# Mutating a minibinder against a bacterial carrier domain

The binder covered a mostly helical surface of its target, a bacterial carrier domain-containing protein. Exposed leucine and valine side chains formed a hydrophobic strip along one helix, bordered by acidic and polar residues, a loop and a second helical stretch.

Target sequence: MESFERELLELICTTCNLTDVDMDKVASNDPLIGPESPLGTDSLDALEIAVTIQQKYGVRMDSENTSRIVLQSLATLAEYIKKNEPVCN

Starting minibinder, 92 residues: SMMADEMIRLQQQVVRALENGESTDGPLAKLREIAERADESDPILADLVRIYRRMARLKEKTAGPDDPALAKLAAKLFKEAIGPTEEKRRRQ

Structure prediction before any mutation:
């Protein structure tokens, strides 16, 4: 797992108040949302994550379809942020 | 039991406020007071308190100017979260 993906995982756990997650057992391509996710998150968690990511990184995730695609895994989320994050300071 | 009915009513008010772009402060404040007293060994009350805590967390994250599309999405998702619990209450 890349260090940026680990940073995102930590942010997600803080955002959703997930205190029992073993971060070493979460893989880059594991589902982030749903009953098959090691995080055990649902659609309301996905909304909270999307809001947090938009605010922290300045990216847009303002449709259900976009959020679903982007939040498939740590890998998809990290790639989306890297591609869409503003580069201005 | 009457506590559960009151929490459901207030959560439906939060949903309507989100749909209409109105403040959620009133019903959320009342929900906070009830949630402090709720006996979470009752599975209906546990569900309702969990929904309230999620409403409160989202409110904190969106404390700035409202995004109407975000508010309507939140309303839809909260309505979907309340529904199963409301059905359980009806079957009691």
């Amino acid at each position: 797992m890349e260090s940026f993906e680990r940073e995102l995982l930590e942010l997600i756990c803080t955002t959703c108040n997930l205190t029992d997650v073993d971060m070493d057992k979460v893989a880059s391509n594991d589902p982030l949302i749903g009953p098959e996710s090691p995080l055990g998150t649902d659609s309301l968690d996905a909304l909270e994550i999307a809001v947090t990511i938009q605010q922290k990184y300045g990216v847009r995730m303002d449709s259900e379809n976009t959020s679903r695609i982007v939040l498939q895994s740590l890998a998809t989320l990290a790639e989306y942020i890297k591609k869409n994050e503003p580069v201005c300071n | 039991s009457m506590m559960a009915d009151e929490m459901i009513r207030l959560q439906q008010q939060v949903v309507r406020a989100l749909e209409n772009g109105e403040s959620t402060d009133g019903p959320l404040a009342k929900l906070r007071e009830i949630a402090e007293r709720a006996d979470e060994s009752d599975p209906i009350l546990a569900d309702l308190v969990r929904i309230y805590r999620r409403m409160a967390r989202l409110k904190e994250k969106t404390a700035g100017p409202d995004d109407p599309a975000l508010a309507k999405l939140a309303a839809k998702l909260f309505k979907e979260a309340i529904g199963p619990t409301e059905e359980k209450r009806r079957r009691q």

All structures and outcomes here came from computational prediction, and none was confirmed by experiment.

At the start, binder helix 3 set Arg54 against target Asp42 and Asp45, and Arg57 against target Glu48. Binder Leu58, together with Leu70, Leu73, Leu77 and Phe78 from helix 4, covered the strip of target Leu44, Leu47 and Val51. Each round mutated the incumbent, the best binder so far, and was compared with it.

## Helix 4 over the hydrophobic strip

Round 1 introduced p.Leu70Phe, and the ranking stayed about the same. Like the leucine, the phenylalanine lay against target Leu47 and Val51, and it also reached Gln54 and Asp62. The site apparently had room for a ring but little use for it, and binder Leu70 stayed.

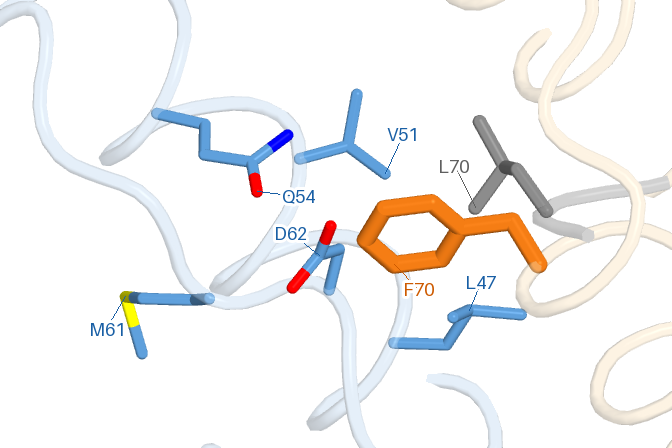
The p.Leu70Phe site, with the old side chain in gray, the new one in orange and target residues, including Leu47, Val51 and Gln54, in blue. The close-ups each come from a single predicted structure, whose polar contacts are dashed; the text follows the consensus of the predictions, so the two can differ.

In round 2, p.Leu77Tyr gave a better predicted binder. The leucine had touched target Ser43, Leu44 and Leu47; the tyrosine kept Leu47 and hydrogen-bonded to Ser67. A ring tipped with a hydroxyl plausibly suited this border between nonpolar and polar surface. Elsewhere, binder Arg54 and Asp67 gained polar contacts, while Leu70 left target Leu47. This variant became the incumbent.

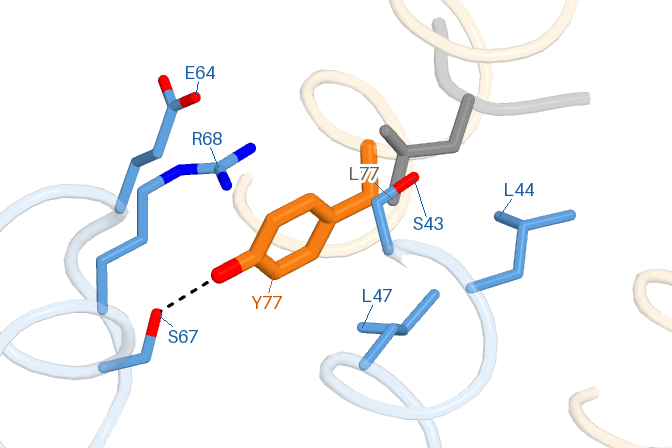
Mutation p.Leu77Tyr among target Ser43, Leu44, Leu47 and Ser67.

## The acidic edge and the target loop

Round 3 paired p.Ser41Gly with p.Arg54Lys and left predicted binding essentially unchanged. Binder loop position 41 had no lasting contact in either form. Lys54 kept salt bridges to target Asp45 and Glu48 but lost Asp42 and a hydrogen bond to the Leu44 backbone. Binder Arg50 picked up target Asp45, perhaps compensating. Neither mutation was kept.

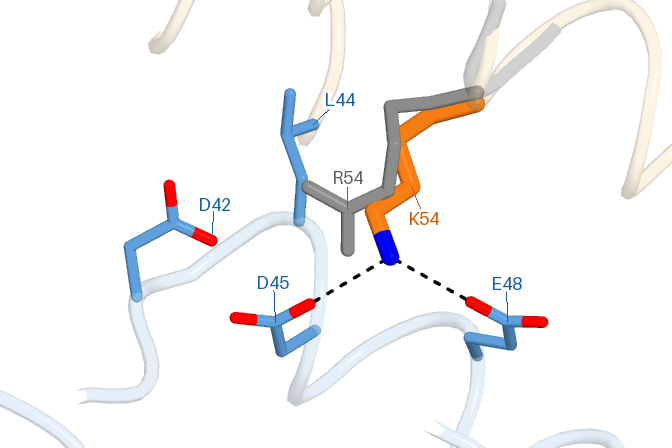
Mutation p.Arg54Lys beside target Asp42, Leu44, Asp45 and Glu48.

With p.Leu73Ile and p.Glu80Gln, round 4 ranked lower. On helix 4, Leu73 had rested on target Leu47 and the stretch from Asp62 to Glu64, while Glu80 had paired with target Arg68, close to the like charge of Glu64. The variant could not be placed reliably on the target, so its contacts offered no explanation.

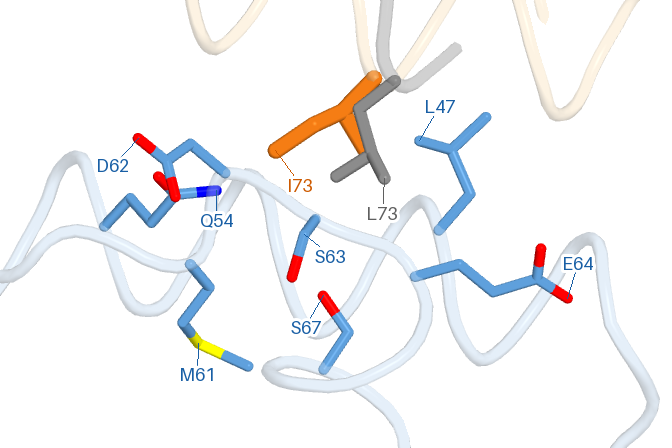
Mutation p.Leu73Ile with target Leu47, Asp62, Ser63 and Glu64.

The round 5 mutations, p.Thr62Val and p.Ala69Asp, were together expected to hurt. In the binder loop, valine settled against target Val51, which threonine had only grazed. On helix 4, Ala69 had touched target Asp62, whereas aspartate found no stable partner, possibly because the two carboxylates repelled each other. Binder Arg54 also lost its salt bridge to target Glu48. Neither mutation was tested alone.

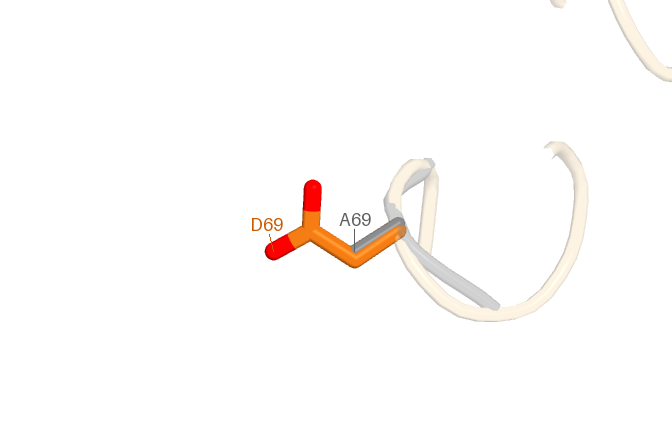
The p.Ala69Asp site, with the old binder laid onto the new pose and no target residue near enough to draw.

Round 6 combined p.Leu58Ser and p.Leu73Tyr, and the design was predicted to bind far more weakly. Binder Leu58, on helix 3, had covered target Val51, and Leu73 had sat between target Leu47 and the loop. No trustworthy pose emerged. Loss of nonpolar surface at one site and crowding at the other were both possible causes.

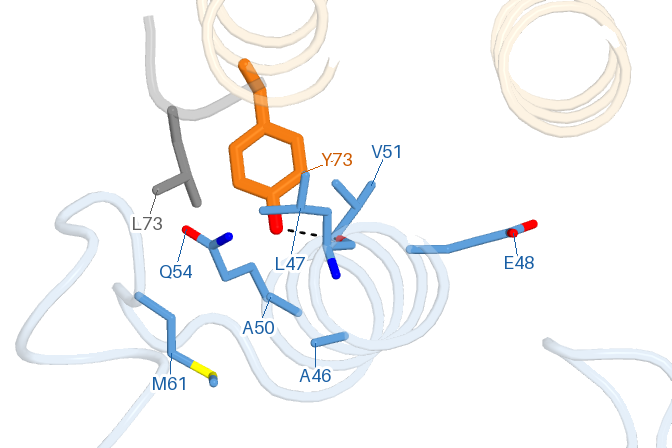
Mutation p.Leu73Tyr near target Leu47, Ala50, Val51 and Met61.

On its own in round 7, p.Leu73Lys made a poorer predicted binder. Lysine held on to target Leu47 but gave up the leucine's packing against Asp62, Ser63 and Glu64, forming no salt bridge with either acid. Binder Asp67 also lost target Gln54 and Arg60. Despite its acidic surroundings, the position seemed to value leucine's fit above a positive charge.

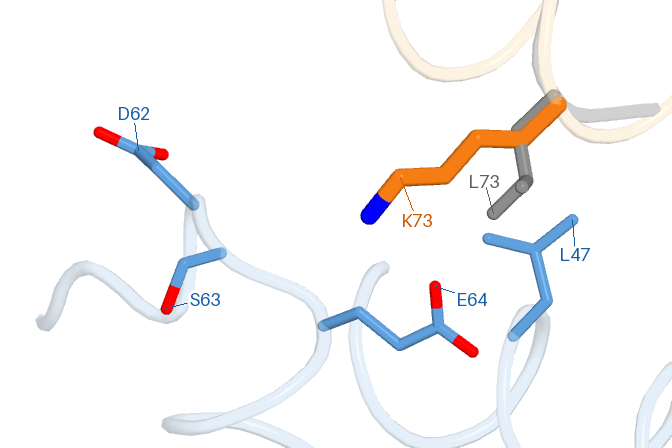
Mutation p.Leu73Lys with target Leu47, Asp62, Ser63 and Glu64, the old binder superposed on the new pose.

## Both flanks of the strip

Round 8, carrying p.Lys76Asn and p.Ala81Leu on helix 4, ranked far lower. Lys76 had only brushed target Glu64, and Ala81 had rested on target Leu44. Leucine may have been too large for the alanine's place, and asparagine is a poor helix former, but the modelled complex was too uncertain to support either explanation.

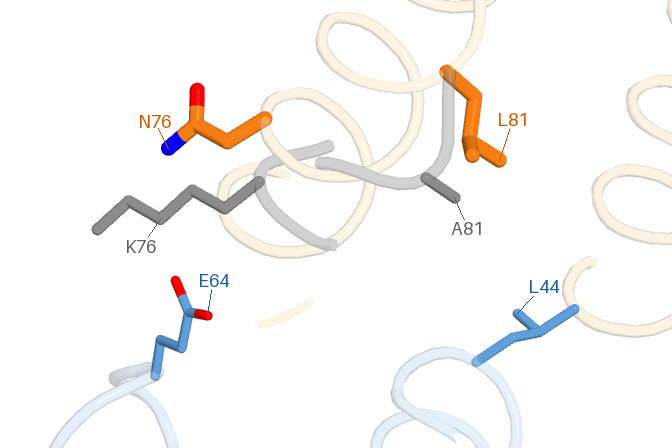
Mutations p.Ala81Leu and p.Lys76Asn with target Leu44 and Glu64.

Round 9 brought p.Arg54Leu and p.Lys76Tyr, and the variant was predicted to bind more tightly. Leu54 exchanged the arginine's salt bridges for packing against target Leu44, Leu47 and Glu48, while binder Arg50 took over the pairing with target Asp45. Tyr76 lay against target Glu64 more fully than lysine had. Improved packing at either site could have produced the gain, and both mutations entered the incumbent.

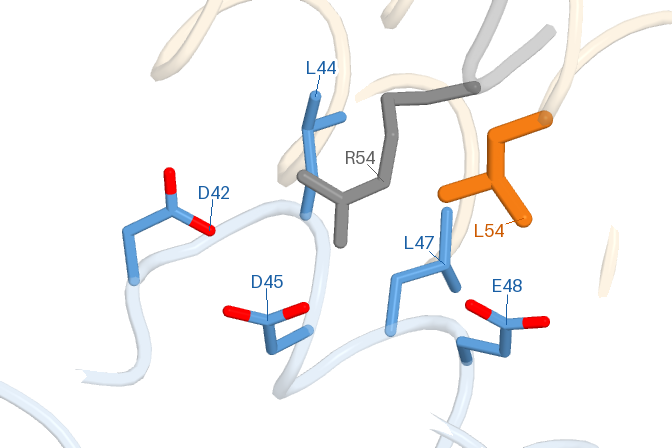
Mutation p.Arg54Leu facing target Leu44, Asp45, Leu47 and Glu48.

A far poorer predicted binder came from p.Tyr76Phe with p.Tyr77Met in round 10. Phe76 preserved the contact with target Glu64. Tyr77 had by then spanned target Ser43, Ala46, Leu47 and Ser67, hydrogen-bonding to the last, whereas methionine touched only Leu47. The contacts pointed to binder position 77 as the likelier cause, although the pair did not isolate it.

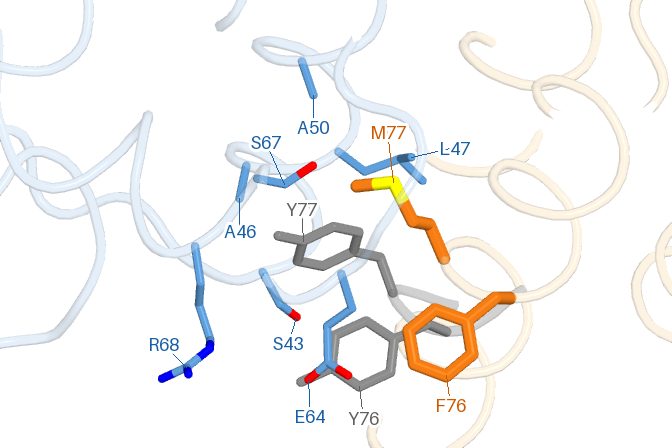
Mutations p.Tyr77Met and p.Tyr76Phe among target Ser43, Leu47, Glu64 and Ser67.

In round 11, p.Leu70Glu and p.Leu73Phe were expected to hurt badly. Leu70 had skimmed target Val51, Gln54 and Arg60; glutamate skimmed only Arg60, without a salt bridge. Phe73 kept target Ser63 but traded Glu64 for Met61, Asp62 and Ser67, and binder Lys61 lost its backbone hydrogen bond with target Gln55. The larger ring or the new charge may have shifted the binder unfavorably.

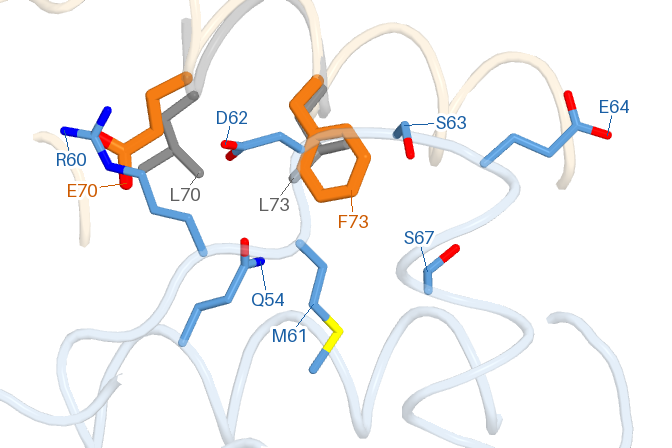
Mutations p.Leu73Phe and p.Leu70Glu along target Arg60 to Glu64, with the old binder overlaid on the new pose.

## Helix 3 and target Glu48

Round 12 joined p.Leu54Gly to p.Lys61Arg and ranked far higher. Glycine surrendered the leucine's packing, leaving a faint touch on target Glu48. Lys61 had contacted only target Gln55; arginine kept that backbone hydrogen bond, lay across Val51, formed a salt bridge with Glu48 and hydrogen-bonded to Thr52 and Gln55. A guanidinium group can serve several partners at once, which probably mattered, though glycine may also have made room. Both mutations were carried forward.

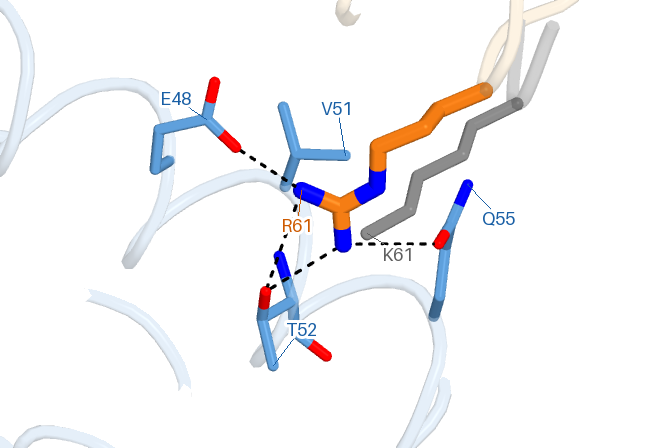
Mutation p.Lys61Arg against target Glu48, Val51, Thr52 and Gln55.

With p.Gly54Arg and p.Arg61Met, the round 13 design was predicted to bind much more weakly. Arg54 recovered salt bridges to target Asp42, Asp45 and Glu48, but binder Arg50 lost its hold on target Leu44 and Asp45. Binder Met61 touched target Glu48 and Val51 and kept the backbone bond, without arginine's polar side-chain contacts. The restored bridges apparently could not offset these losses.

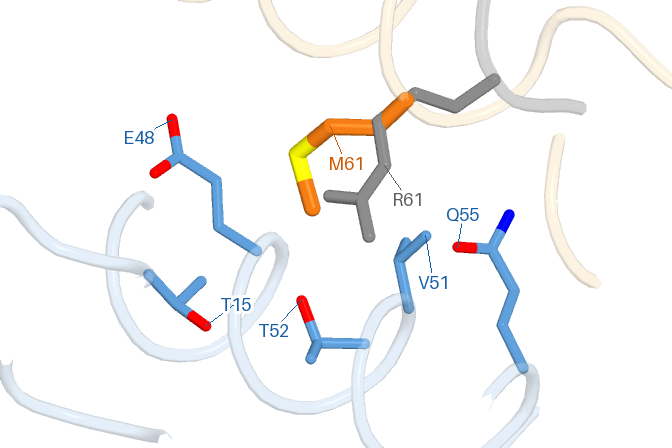
Mutation p.Arg61Met with target Thr15, Glu48, Val51, Thr52 and Gln55.

## From target Leu44 to Gln55

Round 14 tested p.Phe78Gln alone, and it ranked far below the incumbent. The helix 4 phenylalanine had covered target Leu44 and Leu47. With glutamine there was no dependable placement of the binder, so the reason remained an inference: a polar amide was probably a poor replacement for a ring against two leucines.

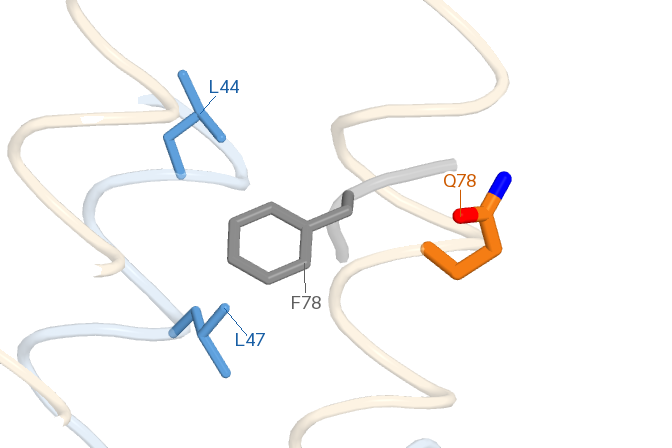
Mutation p.Phe78Gln over target Leu44 and Leu47.

In round 15, p.Arg61Met and p.Ala75Val yielded a much poorer predicted binder. Position 75, on binder helix 4, stayed clear of the target in both forms. Methionine lay against target Glu48, Val51 and Thr52 but lacked the salt bridge and side-chain hydrogen bonds. With binder Gly54 still present, this strengthened the case for arginine, although valine could have disturbed the binder's own fold.

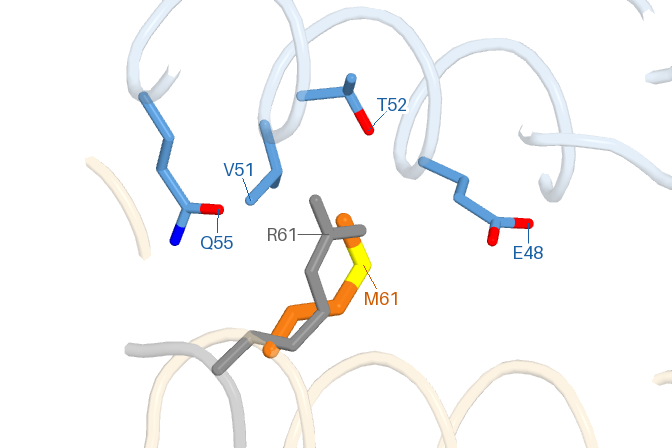
Mutation p.Arg61Met beside target Glu48, Val51, Thr52 and Gln55.

Round 16 combined p.Arg61Pro with p.Leu70Phe, a pair expected to hurt severely. Proline held none of the arginine's contacts and may have distorted the end of helix 3. Phe70 kept target Val51 and added Leu47. Since the same phenylalanine had been neutral in round 1, albeit in an earlier design, proline was the likelier cause.

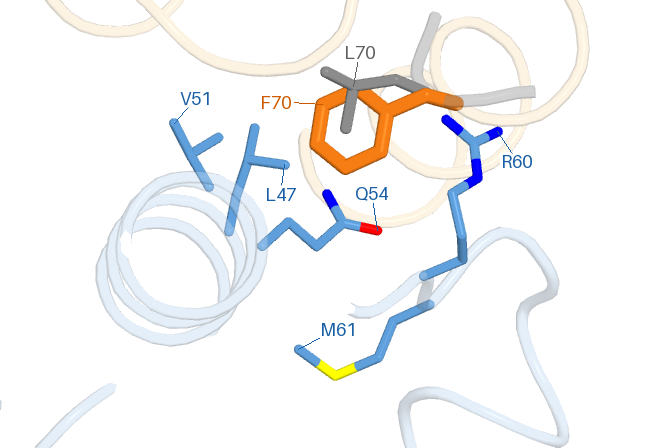
Mutation p.Leu70Phe near target Leu47, Val51, Gln54 and Arg60.

## Around target Leu47 and Ser43

The p.Ala74Gln variant of round 17 ranked level with the incumbent. Both side chains touched target Leu47 from helix 4. Binder Leu58 gained packing, while Leu70, Leu73 and Tyr76 lost contacts with target Val51, Ser67 and Arg68, respectively. These shifts may have cancelled out, and the alanine stayed.

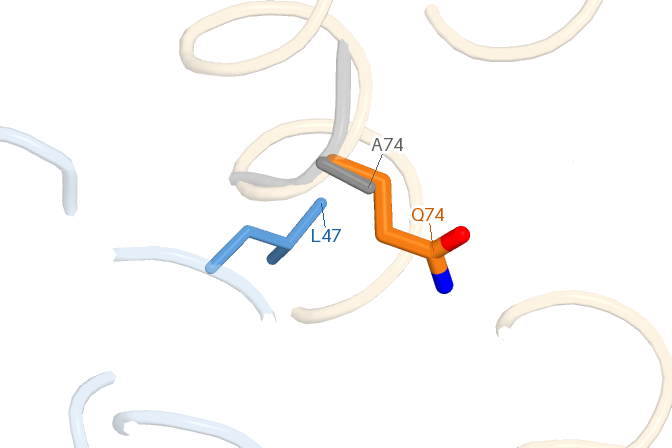
Mutation p.Ala74Gln next to target Leu47.

In round 18, p.Leu58Ile made no appreciable difference to predicted binding. Leucine had been in light contact with target Leu47 and Val51; isoleucine sat more firmly on Leu47, and binder Thr62 met target Val51. This helix 3 site seemed to accept either isomer, and the incumbent stood.

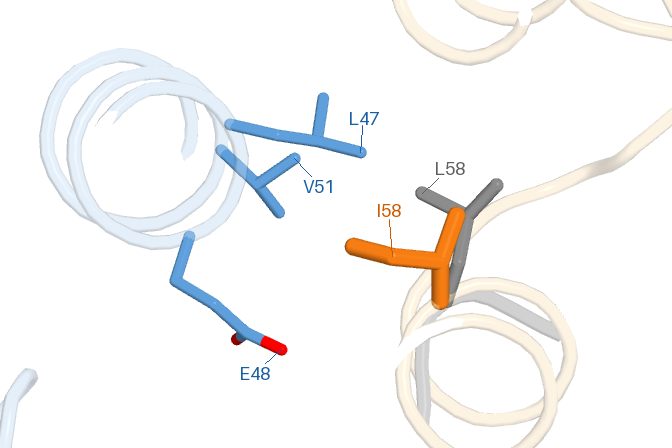
Mutation p.Leu58Ile with target Leu47, Glu48 and Val51.

Round 19 introduced p.Glu80Asp, which was expected neither to help nor to hurt. The shorter acid on helix 4 kept the hydrogen bond to target Ser43 and added packing against it. Either carboxylate apparently reached the serine well enough, and the mutation was not retained.

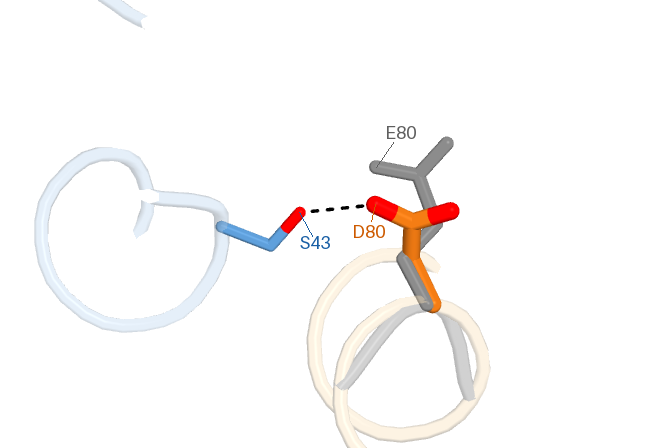
Mutation p.Glu80Asp beside target Ser43.

## The whole interface

The best design was the incumbent from round 12, which ranked far higher than the start and had a confidently predicted interface. Relative to the start, it carried p.Arg54Gly, p.Lys61Arg, p.Lys76Tyr and p.Leu77Tyr.

Final sequence: SMMADEMIRLQQQVVRALENGESTDGPLAKLREIAERADESDPILADLVRIYRGMARLKERTAGPDDPALAKLAAYYFKEAIGPTEEKRRRQ

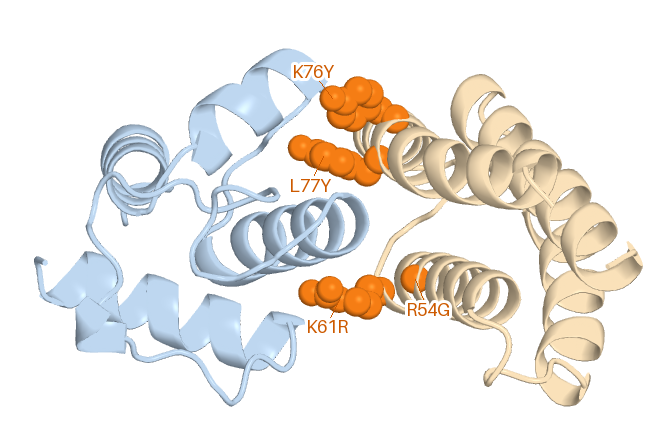
The final complex, with the target in pale blue, the binder in pale orange and the side chains that differ from the start as orange spheres.

The predictions favored nonpolar cover for the target's strip, edged by side chains that could both pack and hydrogen-bond. Single mutations gave the clearest support to three binder residues: Phe78 over target Leu44 and Leu47, Tyr77 between target Leu47 and Ser67, and Leu73 near target Glu64. Paired mutations pointed to arginine at binder position 61, crossing target Val51 to reach Glu48, Thr52 and Gln55. Binder Gly54 and Tyr76 arrived in favorable pairs, with their separate contributions unresolved. In the final model, binder Arg50 and Arg57 met the acidic edge without an arginine at position 54.

The predictions disfavored glutamine at binder position 78 and lysine at 73. Every pair that replaced Leu73, Tyr77 or Arg61 also ranked lower, as did those placing an acid at 69 or 70, serine at 58, or leucine at 81 alongside asparagine at 76. Binder Ile58, Phe70, Gln74 and Asp80 were each tolerated alone without gain. Extra contacts were therefore not enough: the favored designs kept the hydrophobic strip covered and matched the polar groups along its rim.